A lone tryptophan sits in a loop at one edge of the binding site on our target, the flagellar export chaperone FliS from Gemmataceae. Beside it, helices present a hydrophobic patch rimmed by charged side chains.

Target sequence: MNPYRRYQQQSEPATGWTRMDLLLALYDKALERLDKAEAALQARDQAGAVTLLLKAQQIVMALAEGVRVEVNPEVNGNILRLYEYAAHELARADLEGVGNVRKVLRTLREGFEAVRAEGNAMERDGRLTPMSHAAVVAATA

Starting minibinder, 67 residues: GVREKIIEVIEEIKELFESEPGKYSPEEQVMYKKLVDDFKKADKDGDEEKLEKVLKSLKLLAVLLDS

Every structure and every verdict on binding here comes from computation, with nothing measured in an experiment.

At the start, E27, E28 and M31 in binder helix 2 gather around that tryptophan, target W17. Binder helix 3 lays L60, L61, V63 and L64 across the patch, which includes target L22, L26, I59 and A62. All mutations are in the binder, and each mutant is compared with the baseline, the best design up to that point.

## Mutant 1: K34E

Problem: K34, in helix 2, only grazes target W17. What does reversing its charge with K34E do?

Solution: Computed binding goes down. E34 finds no lasting partner, and the binder shifts on the target. Losing so light a contact hardly explains the result.

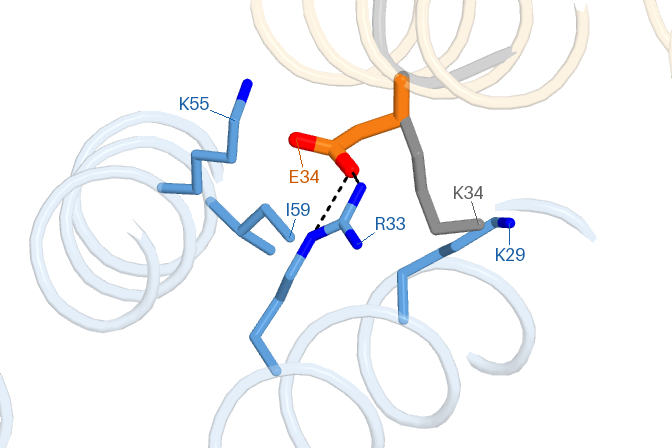
K34E with target K29, R33, K55 and I59, the old binder overlaid on the new pose; close-ups show the old side chain gray, the new one orange and target residues blue. In every panel, a dashed line is a polar contact in that particular model; the description keeps to bonds found in a majority of the models.

## Mutant 2: L61M

Problem: L61, in helix 3, rests against target L22. How does the longer, unbranched side chain of L61M compare?

Solution: Predicted affinity falls. M61 only brushes L22, suggesting that flexible methionine fills this spot less snugly than leucine.

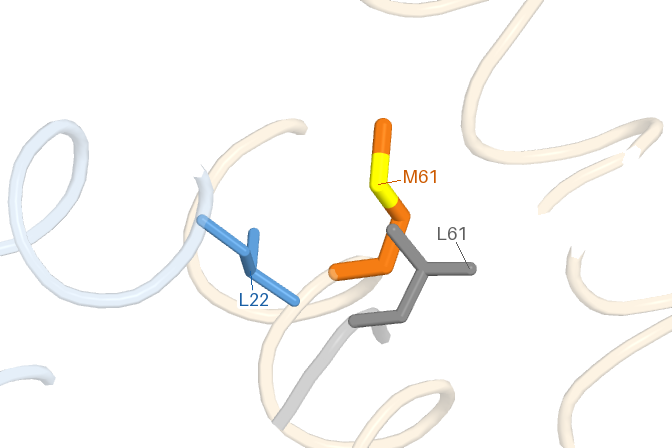
L61M beside target L22.

## Mutant 3: K33R

Problem: K33, in helix 2, has no persistent contact with the target. Does K33R, which keeps the positive charge, matter?

Solution: The mutation is predicted to be neutral and is not kept. Arginine also fails to engage the target, which probably explains the indifference.

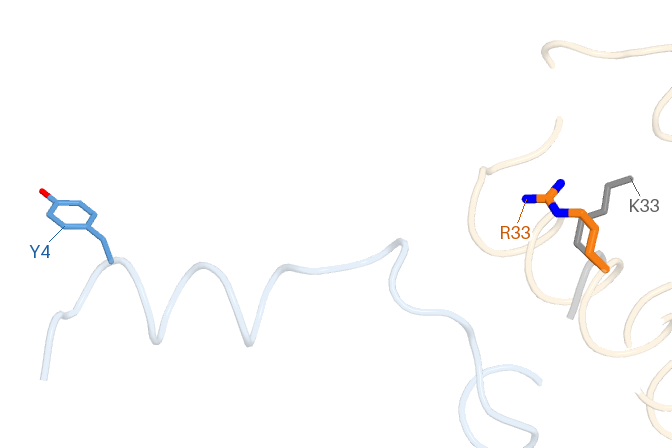
K33R, shown with target Y4.

## Mutant 4: L61F

Problem: L61F puts an aromatic ring where leucine meets target L22. What follows from the extra bulk?

Solution: Computed binding goes down sharply. F61 still lies against L22, and binder K34 now leans on target W17, so the contacts alone do not explain the drop. The rigid ring may fit the space poorly.

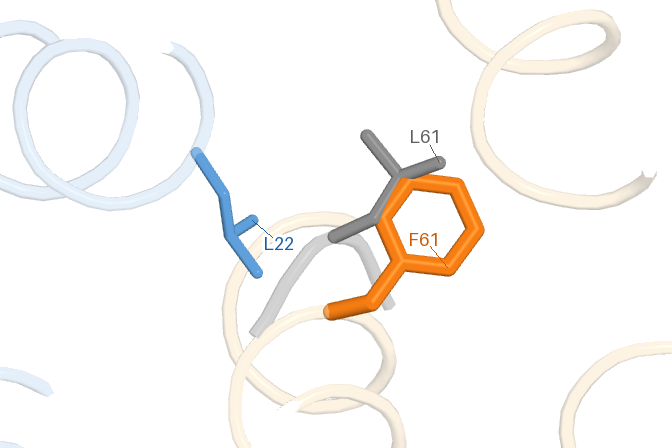
L61F beside target L22.

## Mutant 5: L61V

Problem: L61V shortens the same leucine facing target L22. How does a smaller side chain fare?

Solution: It is predicted to be strongly deleterious. V61 reaches L22, but the binder moves, and its E28 and L64 both lose target W17. With methionine and phenylalanine also worse, this position seems to need leucine's shape as well as its hydrophobicity.

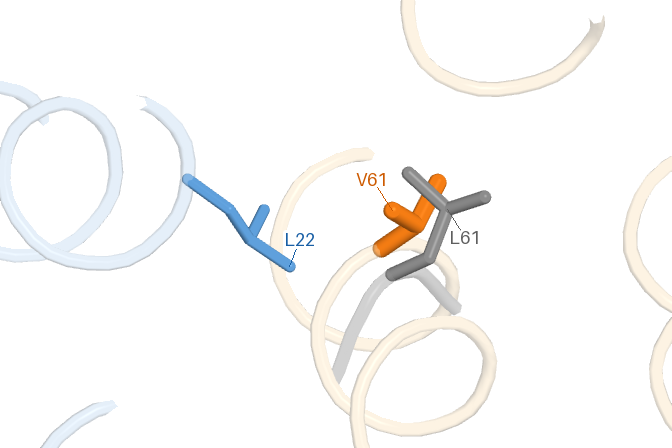
L61V beside target L22.

## Mutant 6: L60W

Problem: L60, in helix 3, sits among target L22, L26 and A62. What happens when L60W brings in the largest side chain?

Solution: Predicted affinity rises, and this mutant becomes the baseline. W60 keeps those partners, adds target L23 and L63, and hydrogen-bonds to the backbone of A62, although binder L61 loses L22. The indole plausibly suits the patch by pairing a broad nonpolar face with an NH donor.

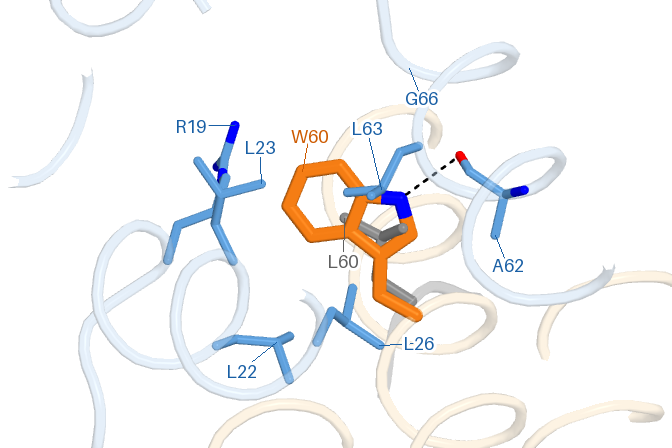
L60W among target R19, L22, L23, L26, A62, L63 and G66.

## Mutant 7: K56R/S67N

Problem: In this baseline, K56 in helix 3 lies against target G66, while the terminal S67 skims target R33 and K55. What does K56R/S67N do?

Solution: The pair is predicted to be beneficial, and both mutations join L60W in the baseline. N67 nestles against target K29, K55 and I59. Its backbone hydrogen-bonds to R33 and K55, and its side chain to R33 and the K55 backbone. Binder L61 regains target L22, while R56 sits near the like charges of target R19 and R68. The asparagine amide, both donor and acceptor, looks the likelier contributor, but neither mutation is tested alone.

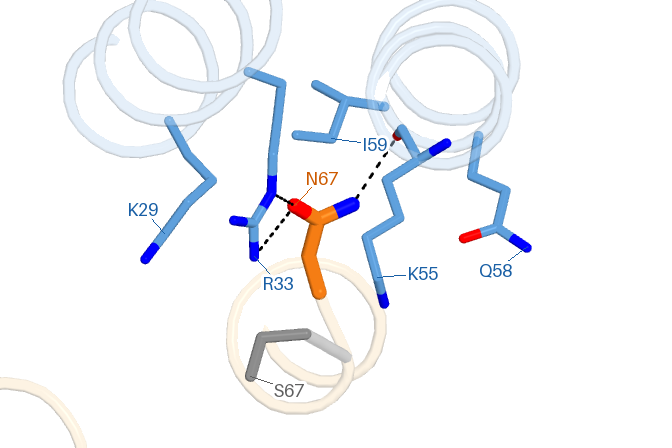
S67N with target K29, R33, K55, Q58 and I59.

## Mutant 8: K5Q

Problem: K5, in helix 1, has no regular partner on the target. Does removing its charge with K5Q register?

Solution: Computed binding holds level, and the baseline keeps lysine. Q5 is likewise away from the interface, presumably too far to matter.

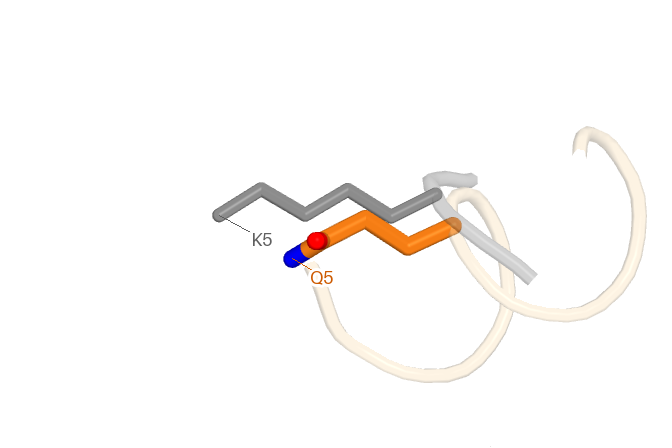
K5Q, with no target residue near enough to draw.

## Mutant 9: W60L

Problem: W60 now touches target R19, L22, L23, L26, A62 and G66 and bonds to the A62 backbone. What does restoring leucine with W60L do?

Solution: The reversion is predicted to be neutral, so W60 stays. L60 covers only L22, L26 and A62, yet seems sufficient. Tryptophan's earlier advantage may matter less once R56 and N67 are present.

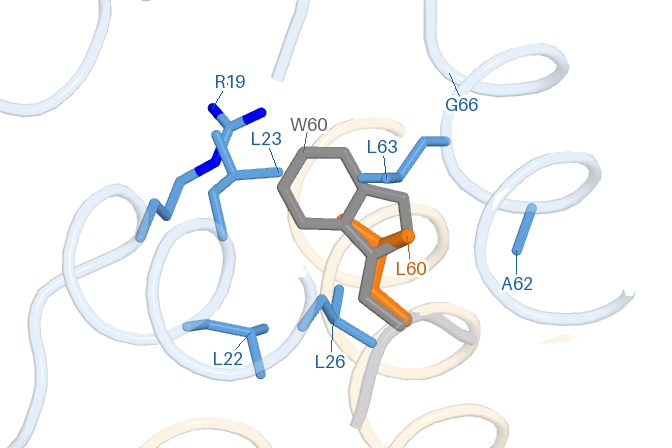
W60L among target R19, L22, L23, L26, A62, L63 and G66.

## Mutant 10: N67G

Problem: The terminal N67 contacts target K29, K55 and I59 and hydrogen-bonds to R33 and K55, partly through its backbone. What if N67G removes the side chain?

Solution: Predicted affinity falls. G67 makes only glancing contact with R33 and K55. Even the backbone bonds disappear, so the asparagine side chain probably holds the chain end in place.

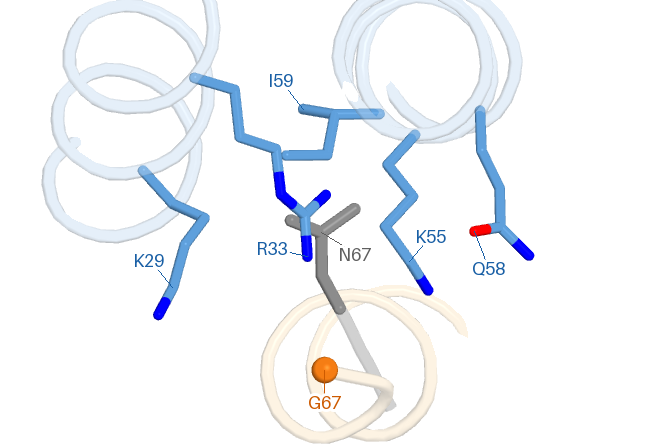
N67G with target K29, R33, K55, Q58 and I59.

## Mutant 11: M31T/R56E

Problem: M31, in helix 2, touches target W17 and L22, and R56 lies near positive target R19 and R68. How does M31T/R56E fare?

Solution: Computed binding goes down. E56 forms a salt bridge with R19, while T31 keeps both partners and bonds to the W17 backbone. Binder E27 also engages target A14, T15 and G16. However, the binder shifts: W60 and V63 lose their packing against target A62, and N67 its backbone bond to target R33. These losses may outweigh the gains, though neither mutation can be singled out.

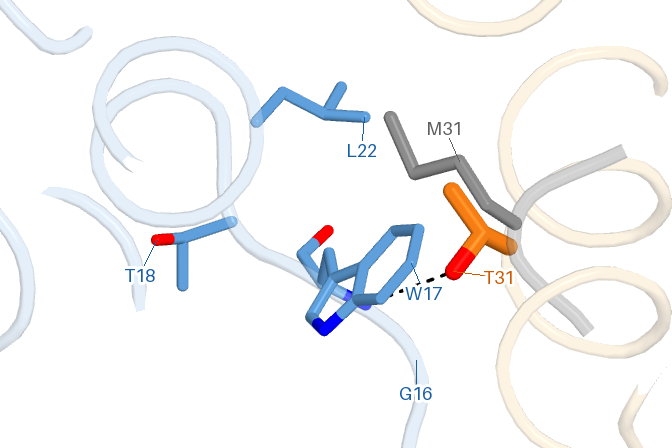
M31T with target G16, W17, T18 and L22.

## Mutant 12: W60E

Problem: W60 spans the target patch around L22, L23, L26 and A62. What does a carboxylate do there, in W60E?

Solution: Predicted affinity falls steeply. E60 retains only L22 and L26. Binder K53 loses target R19, L61 loses L22, and the backbone bond to target R33 passes from binder N67 to D66. Stripping water from a charge among leucines is a likely cost.

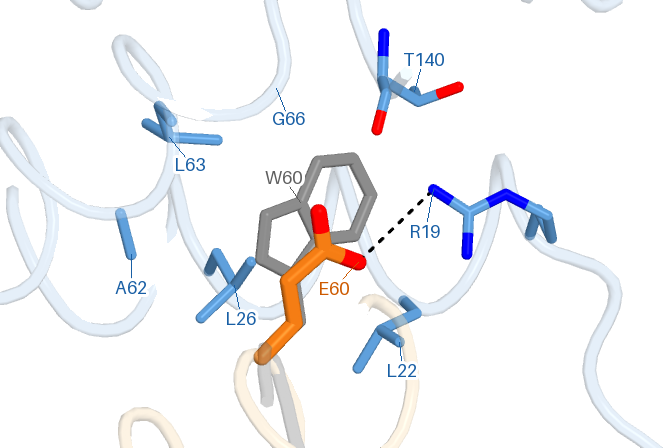
W60E among target R19, L22, L26, A62, L63, G66 and T140.

## Mutant 13: E27Q

Problem: E27, in helix 2, lies against target W17. E27Q keeps its shape and removes its charge; what is the effect?

Solution: Predicted affinity is about unchanged, and the baseline stands. Q27 still meets W17, so the charge appears dispensable.

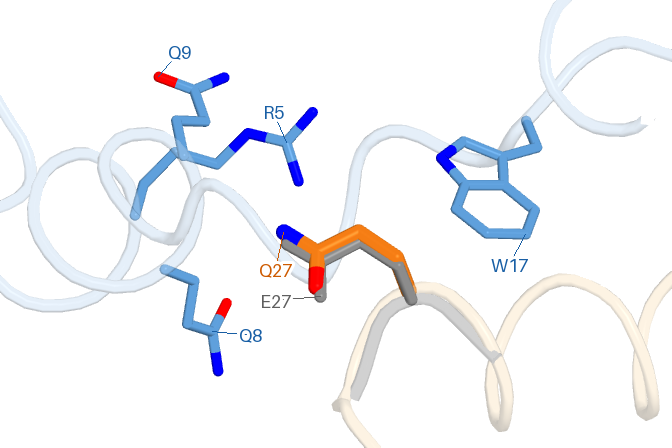
E27Q with target R5, Q8, Q9 and W17.

## Mutant 14: M31T/W60L

Problem: M31 touches target W17 and L22, and W60 covers the hydrophobic patch. What comes of shrinking both with M31T/W60L?

Solution: The combination is predicted to be strongly deleterious. L60 contacts target L22, L23, L26 and A62, while T31 trades methionine's packing for a bond to the W17 backbone. Binder E27 again engages target A14 to G16, and K53 loses target R19. Since W60L alone is neutral, M31T appears responsible, at least alongside leucine. New hydrogen bonds seem a poor substitute for methionine's nonpolar reach.

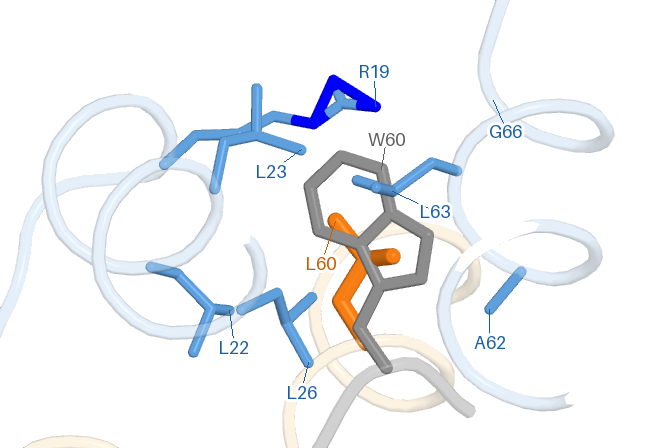
W60L, one of the two mutations, with target R19, L22, L23, L26, A62, L63 and G66.

## Mutant 15: E27I

Problem: E27I places a branched hydrophobic residue where glutamate meets target W17. How does the interface respond?

Solution: Computed binding goes down a long way. I27 makes no stable contact, and the binder repositions. Its E28 and M31 leave W17, M31 meets target D21, and K53 loses target R19. Since glutamine is tolerated, a longer, flexible side chain with a polar tip may be what counts.

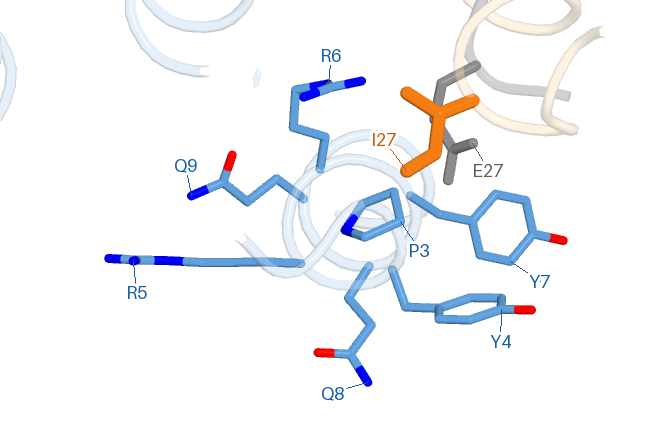
E27I with target residues P3 through Q9.

## Mutant 16: R56Q/W60Y

Problem: R56 neighbors target R19 and R68, while W60 covers the patch and bonds to target A62. What does R56Q/W60Y do?

Solution: Predicted affinity falls. Q56 bonds to the A62 backbone and touches target E65 and G66, but Y60 reaches only L22, L26 and A62. Binder K53 loses R19, and N67 gives up its packing on target K55 and cedes its backbone bond with target R33 to D66. Leucine manages with the same partners as tyrosine, so the disturbed chain end may be the cost; either mutation could cause it.

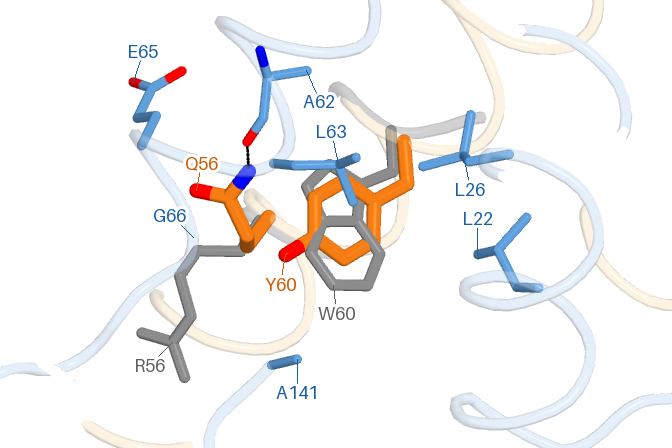
R56Q/W60Y with target L22, L26, A62, L63, E65, G66 and A141.

## Mutant 17: N67W

Problem: N67 sits among target K29, R33, K55 and I59. How does the large ring of N67W fare there?

Solution: It is predicted to be deleterious. W67 scarcely reaches K55, and binder L61 loses target L22, although binder D66 gains a salt bridge to K55. As with glycine, the missing amide network is the probable cause.

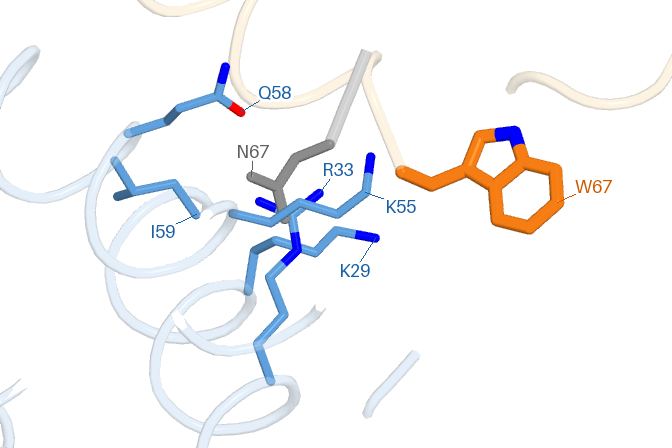
N67W with target K29, R33, K55, Q58 and I59.

## Mutant 18: K59M/N67D

Problem: K59, in helix 3, forms a salt bridge with target E65, and N67 bonds to positive target R33 and K55. What does K59M/N67D do?

Solution: Computed binding goes down. M59 has no lasting partner, and D67 keeps only a backbone bond to K55. Binder D66 picks up R33, while K53 and V63 lose target R19 and A62, respectively. The broken salt bridge and aspartate's lack of a side-chain donor may both contribute.

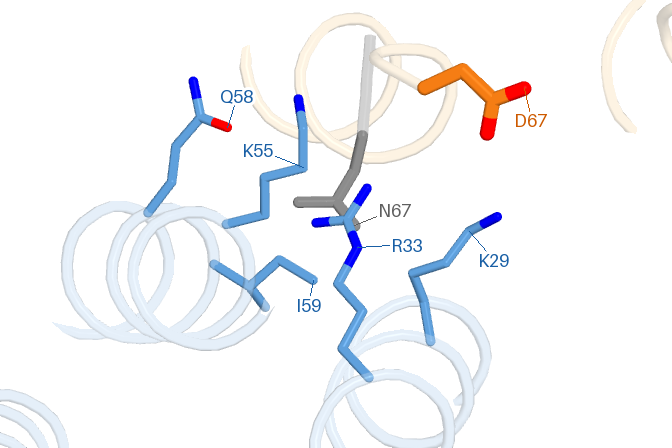
N67D with target K29, R33, K55, Q58 and I59.

## What the target wants

The best design is mutant 7, which carries K56R/L60W/S67N and has far better computed binding than the start.

Final sequence: GVREKIIEVIEEIKELFESEPGKYSPEEQVMYKKLVDDFKKADKDGDEEKLEKVLRSLKWLAVLLDN

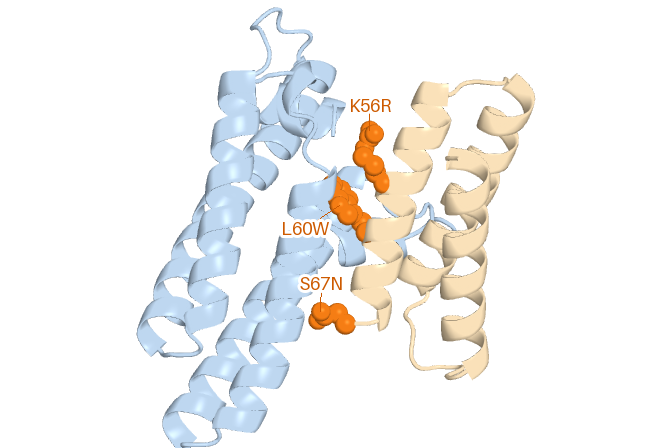
The final complex, with the target pale blue, the binder pale orange and the side chains changed from the start as orange spheres.

The predictions favor a hydrophobic face on binder helix 3, with positions 60, 61, 63 and 64 covering the target patch around L22, L26, I59 and A62. Position 60 takes tryptophan, or leucine once R56 and N67 are present, while glutamate is strongly disfavored. Position 61 prefers leucine to methionine, and by a wide margin to phenylalanine or valine.

Around target W17, they favor methionine at binder position 31 and glutamate or glutamine at 27. Isoleucine at 27 and both combinations containing T31 fare worse. At the opposite edge, asparagine at binder position 67 ties into target R33 and K55 as glycine and tryptophan do not. Binder K59 pairs with target E65, though its separate value is untested.

Overall, the predictions favor holding the tryptophan loop, the hydrophobic patch and the polar rim together, and avoiding mutations that gain a salt bridge or hydrogen bond while loosening the existing packing.